# Reshaping a minibinder against a histidine phosphatase family protein

The binder covers a patch of two helices, neighbouring loops and a short strand on a histidine phosphatase family protein from Pseudomonadota. The patch mixes small hydrophobic side chains, arginines and exposed backbone.

Target: MAELWFIRHFRTPWNAQGRLQGRRDIALEDPLSPQGMAVLAANRQALAGRDFALVLTSPLERARRTAELHGFAAEPDPDLAEIAFGAWEGRTWAELEAAHPGAWENAPHTLPLGEPFSDFIARITRVRERVLAASGPVLAFGHGAWLGGLQLAVDGGKGMPRQALGNGELVRLDLTAVRQVQEG

Starting binder, 71 residues: MSKKKLKKLLKEQIEFVDYLIKDIKIIIDALKSGKQKHFDPEIALKNIEEELEVIEDYYKLIVETYKEIKK

Backbone model:
Amino acid sequence: MAELWFIRHFRTPWNAQGRLQGRRDIALEDPLSPQGMAVLAANRQALAGRDFALVLTSPLERARRTAELHGFAAEPDPDLAEIAFGAWEGRTWAELEAAHPGAWENAPHTLPLGEPFSDFIARITRVRERVLAASGPVLAFGHGAWLGGLQLAVDGGKGMPRQALGNGELVRLDLTAVRQVQEG
Amino acid sequence: MSKKKLKKLLKEQIEFVDYLIKDIKIIIDALKSGKQKHFDPEIALKNIEEELEVIEDYYKLIVETYKEIKK
Repeated sequence: MAELWFIRHFRTPWNAQGRLQGRRDIALEDPLSPQGMAVLAANRQALAGRDFALVLTSPLERARRTAELHGFAAEPDPDLAEIAFGAWEGRTWAELEAAHPGAWENAPHTLPLGEPFSDFIARITRVRERVLAASGPVLAFGHGAWLGGLQLAVDGGKGMPRQALGNGELVRLDLTAVRQVQEG
Repeated sequence: MSKKKLKKLLKEQIEFVDYLIKDIKIIIDALKSGKQKHFDPEIALKNIEEELEVIEDYYKLIVETYKEIKK
């Protein structure tokens, strides 16, 4: 009932380099690689004949462009923006891990990022509430860490997965199941 | 590059073009159906134009790869 269809933005040069992007507005690889084009076509096939109550996007260019590549006039929602990595933006995941071993996966709230981790989860929760209130399924274009934060908020785990979804990949989430658990 | 590797490359190039042609047909079908409220015809037409440019680029690559095989 409360379905979220989520597409992670296509690959950027910083994805290729293992670099933390956050709020830095790095553009997609242009043109898409053959692999990226294949993912786009598979997504179009999965979306064929579907109508959505809302089609939303992170305001960051890489997400907005991904929505455009899929043919949608998506509505920007600032709460879909990637976690702000702050001073870490442009540095690598390897450097973050070396400086703060295991913190991403076990204690992300301890990381000195560009926003408090609680604020990140709070804005994810607002989008989840928007999906629960929608009159039908919602399609959203967004980011890897954002999706990991949604899973954390839903499942109540320890921390963030390193990588939840491949660039351009589509996942379908039933947010009603979490509502049922909370009610029971 | 060996002729075996060139033939594999050519096959991959052709398969990619076939895949893009099928994808363009999906976009056209979505435009014709009119069922997707948030699917924008102007954006979709631009997507078709962009994919056609990629097909044109791959046609040139296919011709080049074929010539290398013949040589």

Binder helix 1 lies along the target from P34 to Q45, a connecting loop meets the target's loops, and helix 2 reaches target R65, E68 and L69. All structures and binding effects here are inferred by computation, not observed. Each round mutates the incumbent, the best binder so far.

## Round 1: F16→M, H38→W, F39→V

Binder F16 rests on target P34 and M37, and F39 on target G71 and F72. Binder H38 touches target V55 and hydrogen-bonds to the backbone of F52 and A73.

These mutations are expected to lower affinity sharply, so the incumbent stays. No reliable pose emerges. Losing two phenyl rings while enlarging residue 38 may disrupt the fit.

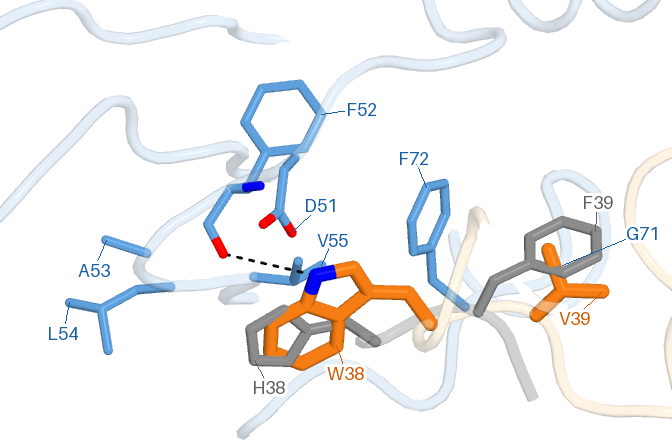
H38→W and F39→V near target F52, V55, G71 and F72, with old side chains gray, new ones orange and target residues blue. In every panel, a dashed line is a polar contact in that particular model; the text goes by what most predictions agree on, which may be fewer bonds.

## Round 2: F39→Y, I43→L

Binder F39 lies against target G71 and F72, and I43 against target E68, G71 and A73.

Benchmarked against the incumbent, the variant ranks higher for predicted binding and replaces it. Y39 keeps the ring's contacts, L43 lets go of target A73, and binder V54 gains target M37. These small shifts do not clearly explain the gain.

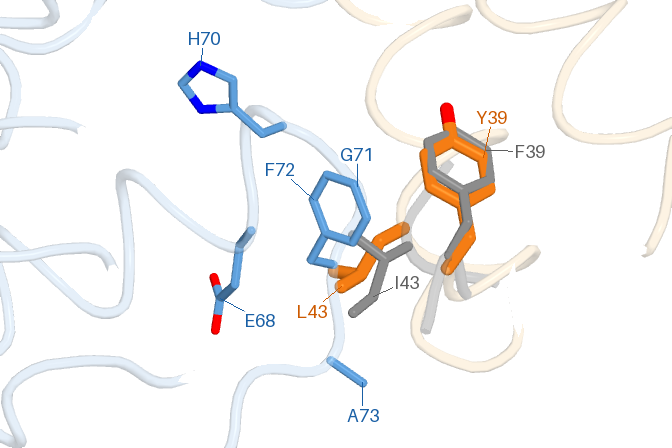
I43→L and F39→Y beside target E68, G71, F72 and A73.

## Round 3: F16→W, I27→Q, V54→M

Binder F16 covers target P34 and M37, I27 leans on target R44, and V54 meets target M37.

Given these mutations, the variant is expected to fall short of the incumbent in binding, and is dropped. The contacts persist and Q27 adds a hydrogen bond to target R44, but binder I26 loses target Q45. Larger side chains around target M37 may nudge helix 1 aside.

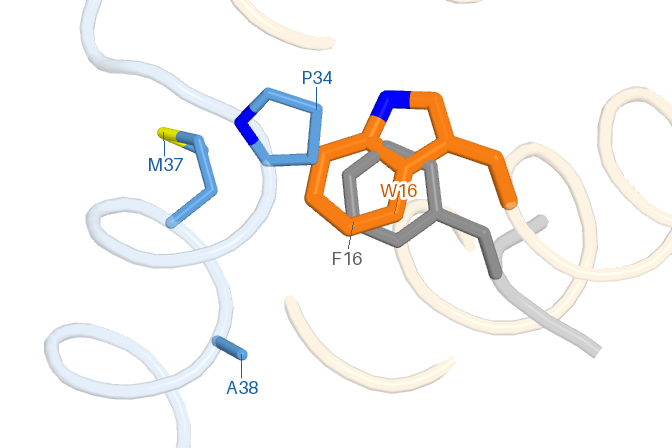
F16→W beside target P34, M37 and A38.

## Round 4: Y19→T, E51→R

Binder Y19 lies over target A38 and A41 and hydrogen-bonds to the backbone of A38 and A42. Binder E51 touches target M37 and forms a salt bridge with R44.

The pair is expected to leave affinity roughly intact, and the incumbent remains. T19 only grazes target A41, and R51 puts a positive charge near target R44. The old polar contacts may be worth little, perhaps because forming them means shedding bound water, or the two effects may cancel.

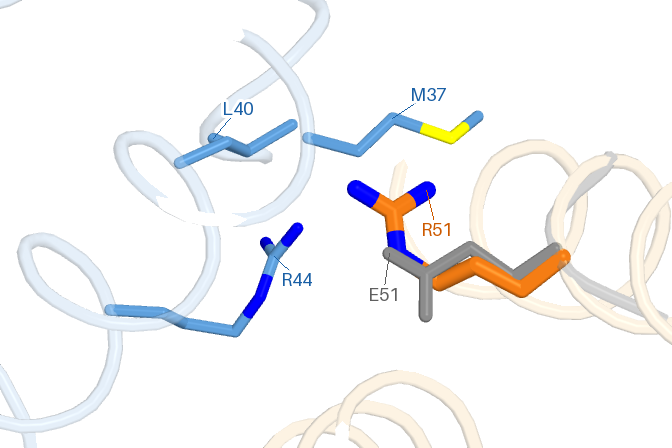
E51→R near target M37, L40 and R44.

## Round 5: K35→A, D40→Y

Binder K35 brushes target D51, while D40 shares a backbone hydrogen bond with target G71.

The variant ranks far below the incumbent for predicted binding and is discarded. Its placement is uncertain. A bulky tyrosine may disturb the close approach of the two backbones, though the lost lysine could also matter.

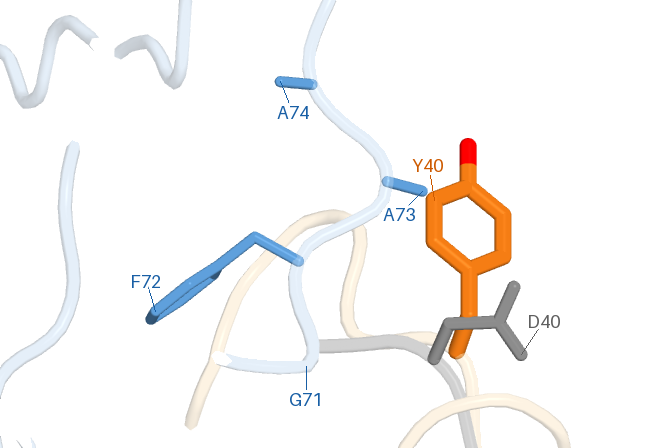
D40→Y, with the variant laid onto the earlier design's pose, near target G71, F72, A73 and A74.

## Round 6: D23→E, N47→S, E51→D

Binder D23 and E51 both form salt bridges with target R44, and touch target A41 and M37 respectively. Binder N47 rests on target L69 and hydrogen-bonds to the backbone of E68 and L69.

With these mutations, predicted binding falls far short of the incumbent, which stays. No dependable pose is found. The charges are preserved but all three side chains change length, suggesting that reach matters to at least one of these contacts.

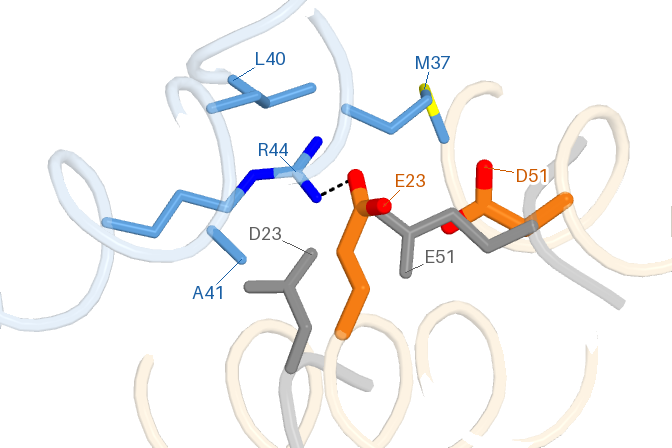
D23→E and E51→D around target M37, A41 and R44.

## Round 7: F16→I, E50→R

Binder F16 spans target P34 and M37, and E50 forms a salt bridge with target R65.

The mutations are expected to lower affinity and are not kept. I16 reaches only target P34, while R50 faces the like charge of target R65. Reduced packing and repulsion are both plausible costs.

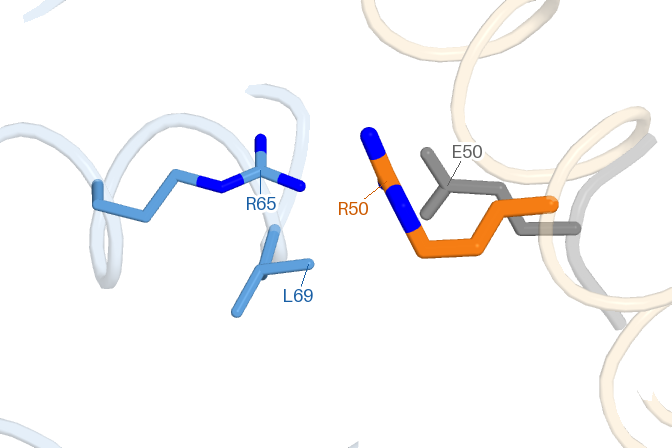
E50→R near target R65 and L69.

## Round 8: F16→V, N47→H, E51→D

Binder F16 and E51 both touch target M37, E51 pairs with target R44, and N47 bonds to the backbone of target E68 and L69.

Against the incumbent, this variant ranks far lower for predicted binding and is set aside. It has no trustworthy pose. Histidine may not reproduce the hydrogen-bond geometry of asparagine, but the shorter residues at 16 and 51 are also suspects.

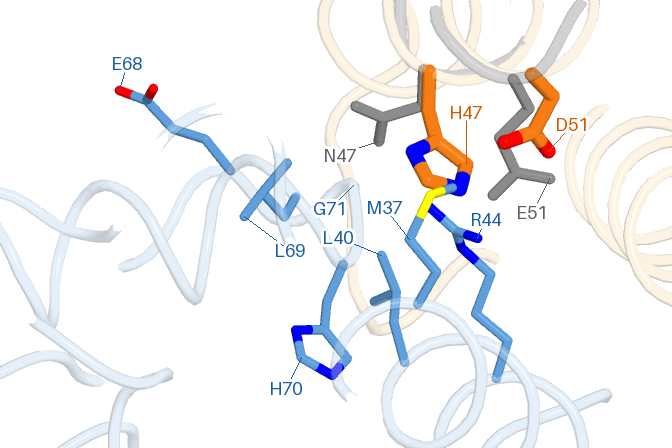
N47→H and E51→D, with the variant laid onto the earlier design's pose, near target M37, R44, E68 and L69.

## Round 9: K37→E, N47→M

Binder K37 lightly contacts target D51 and A53, and N47 holds the backbone of target E68 and L69.

The variant is expected to fall well short of the incumbent in binding, and is dropped. Again the pose is unresolved. Methionine cannot donate the hydrogen bonds an amide can, and E37 may be repelled by target D51.

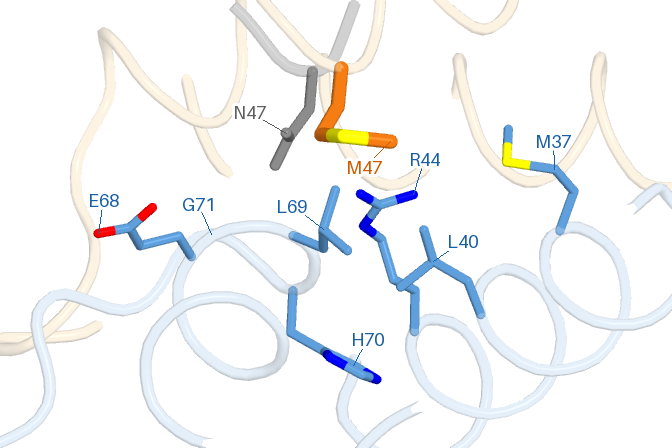
N47→M near target E68, L69, H70 and G71.

## Round 10: Y19→L, I26→T

Binder Y19 covers target A38 and A41 and bonds to nearby backbone. Binder I26 lies against target R44 and Q45.

These mutations are expected to raise affinity greatly, giving a new incumbent. L19 retains both alanine contacts without hydrogen bonds. T26 stays on target R44 and hydrogen-bonds to Q45, while binder V54 leaves target M37. Leucine plausibly suits the small nonpolar alanines, and a hydroxyl the polar glutamine, but their contributions cannot be separated.

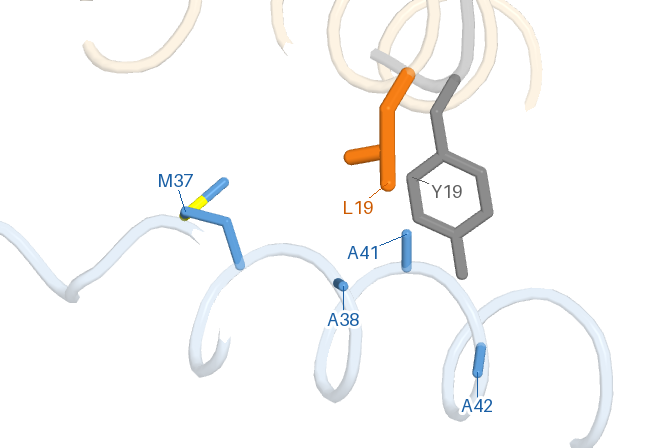
Y19→L beside target A38, A41 and A42.

## Round 11: I27→F, Y39→D

Binder I27 sits against target R44, and Y39 against target G71 and F72.

The variant ranks far below the incumbent for predicted binding and is discarded. No convincing pose results. Aspartate replaces a broad ring with a small charged group, probably a poor partner for target F72, and F27 may crowd target R44.

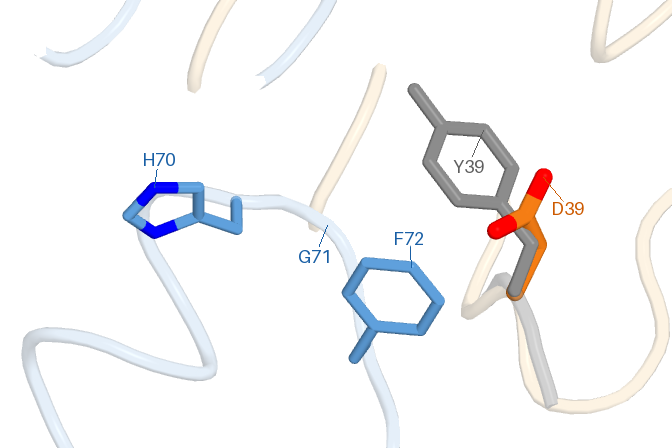
Y39→D beside target H70, G71 and F72.

## Round 12: A30→V, E51→L, V63→I

Binder A30 and V63 have no lasting contact with the target. E51 touches target M37 and pairs with R44.

Given these mutations, the variant is expected to surpass the incumbent in binding, and takes its place. V30 reaches target A48, L51 only skims target M37 and R44, and I63 remains out of contact. Binder Q36 gains packing on target R50, and V54 regains target M37. The added packing may explain the gain, and as in round 4, the salt bridge from position 51 looks dispensable.

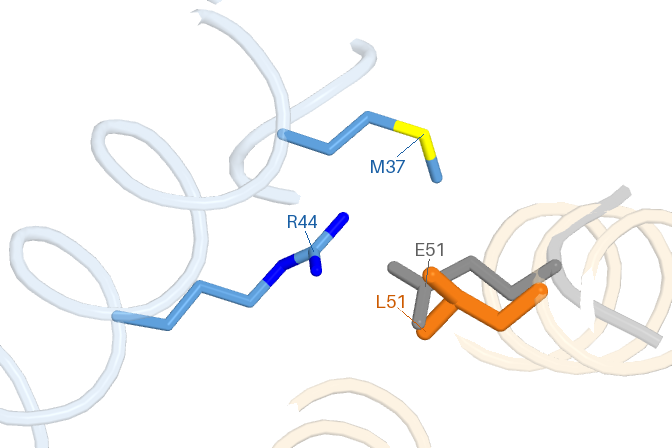
E51→L near target M37 and R44.

## Round 13: L19→Y, D40→I, E50→D

Binder L19 covers target A38 and A41, D40 bonds to target G71 through its backbone, and E50 pairs with target R65.

The mutations are expected to lower affinity, so the incumbent holds. Y19 recovers a hydrogen bond to target A38, and I40 keeps the backbone bond while touching target A73. However, D50 loses target R65, probably because it is too short, and binder H38 loses a bond to the backbone of target A53. The new contacts apparently do not compensate.

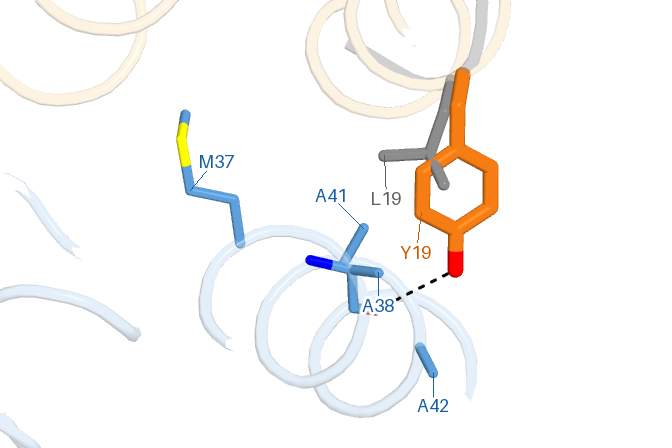
L19→Y beside target A38, A41 and A42.

## Round 14: H38→N, L43→I

Binder H38 touches target V55 and bonds to the backbone of F52, A53 and A73. Binder L43 meets target E68 and G71.

The variant ranks about equally for predicted binding, and the incumbent is retained. N38 keeps its V55 and A73 contacts and trades the F52 and A53 bonds for another to target A73, which I43 also touches. Binder K37 shifts from target D51 toward A53 and L54, while binder L20 and Q36 lose some packing. Gains and losses seem to balance.

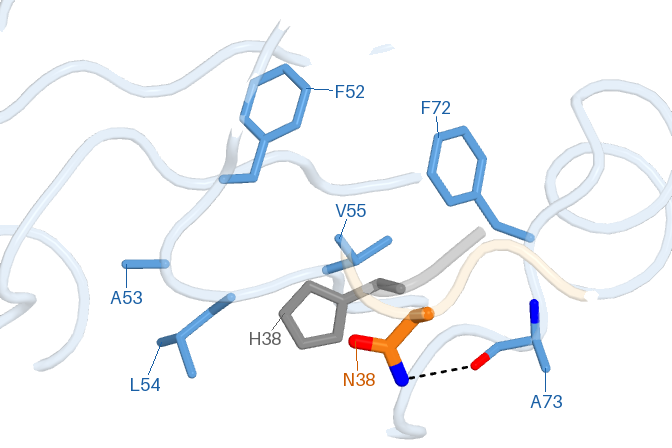
H38→N near target F52, A53, V55 and A73.

## Round 15: D23→S, H38→N, D40→N

Binder D23 touches target A41 and forms a salt bridge with R44. H38 bonds to the backbone of target F52, A53 and A73, and D40 to that of G71.

The variant is expected to fall short of the incumbent in binding and is not kept. S23 loses the salt bridge. N38 and N40 keep their backbone-to-backbone bonds, but those to target F52 and A53 go, and binder Q36 and K37 each lose a contact. Since N38 is tolerated in round 14, the salt bridge is a likely, though unproven, cause.

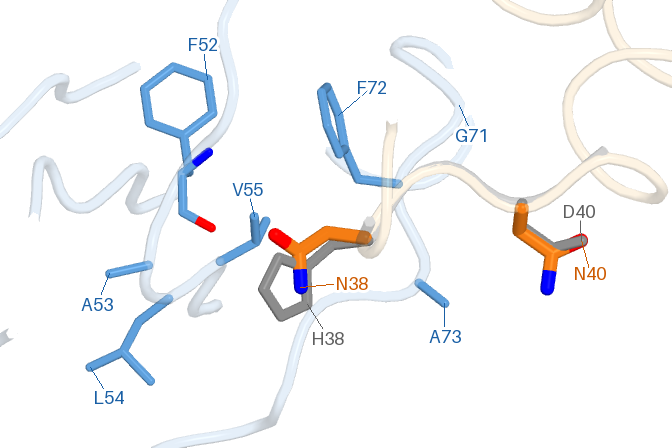
H38→N and D40→N near target F52, A53, G71 and A73.

## Round 16: H38→M, N47→V

Both old binder residues hydrogen-bond to target backbone: H38 at F52, A53 and A73, and N47 at E68 and L69.

These mutations are expected to lower affinity, leaving the incumbent in place. M38 rests on target V55 and F72, V47 rests on target L69, and binder D40 and L43 gain target A73. Yet all the hydrogen bonds from positions 38 and 47 vanish, and packing seems a poor substitute.

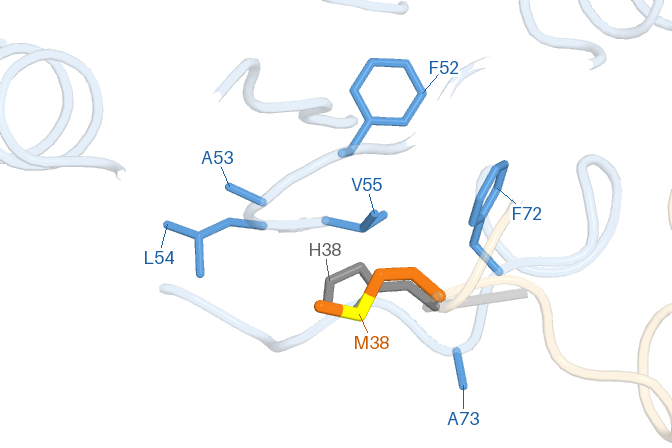
H38→M near target F52, A53, V55, F72 and A73.

## The final design and what the target wants

The best design is the round 12 variant, carrying Y19→L, I26→T, A30→V, F39→Y, I43→L, E51→L and V63→I. It is predicted to bind far better than the start, with a confidently modelled interface.

Final binder: MSKKKLKKLLKEQIEFVDLLIKDIKTIIDVLKSGKQKHYDPELALKNIEELLEVIEDYYKLIIETYKEIKK

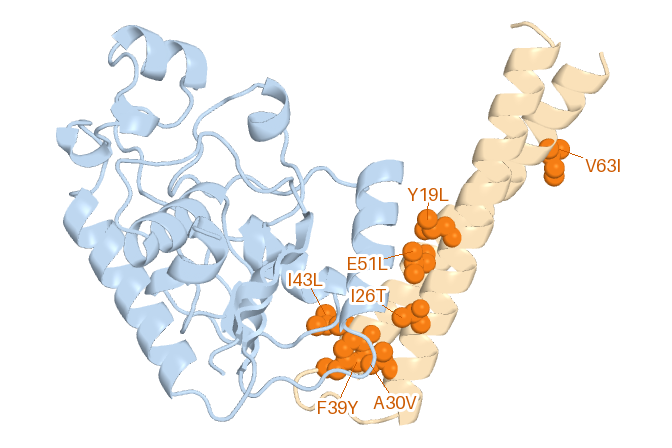
The final complex, with the target pale blue, the binder pale orange and side chains that differ from the start as orange spheres.

Because mutations come in groups, these preferences are inferences. Along binder helix 1, the predictions favor nonpolar packing: F16 and L20 at target P34 and M37, L19 over target A38 and A41, and V30 at target A48. Around target R44 and Q45, they favor acidic D23, small polar T26 and aliphatic I27.

In the binder loop, they favor an aromatic ring at 39 against target G71 and F72, with Q36, K37, H38 and D40 hydrogen-bonding to exposed target backbone. Asparagine can be tolerated at 38. On helix 2, they favor the amide of N47 for the backbone of target E68 and L69, and E50, long enough to reach target R65. Position 43 accepts leucine or isoleucine, and 51 needs no negative charge.

Every variant that replaces binder F16, D23, I27, D40, N47 or E50 ranks lower for predicted binding. The predictions argue most strongly for avoiding large new rings at 38 or 40, loss of the ring at 39, and loss of the hydrogen bonds from 47.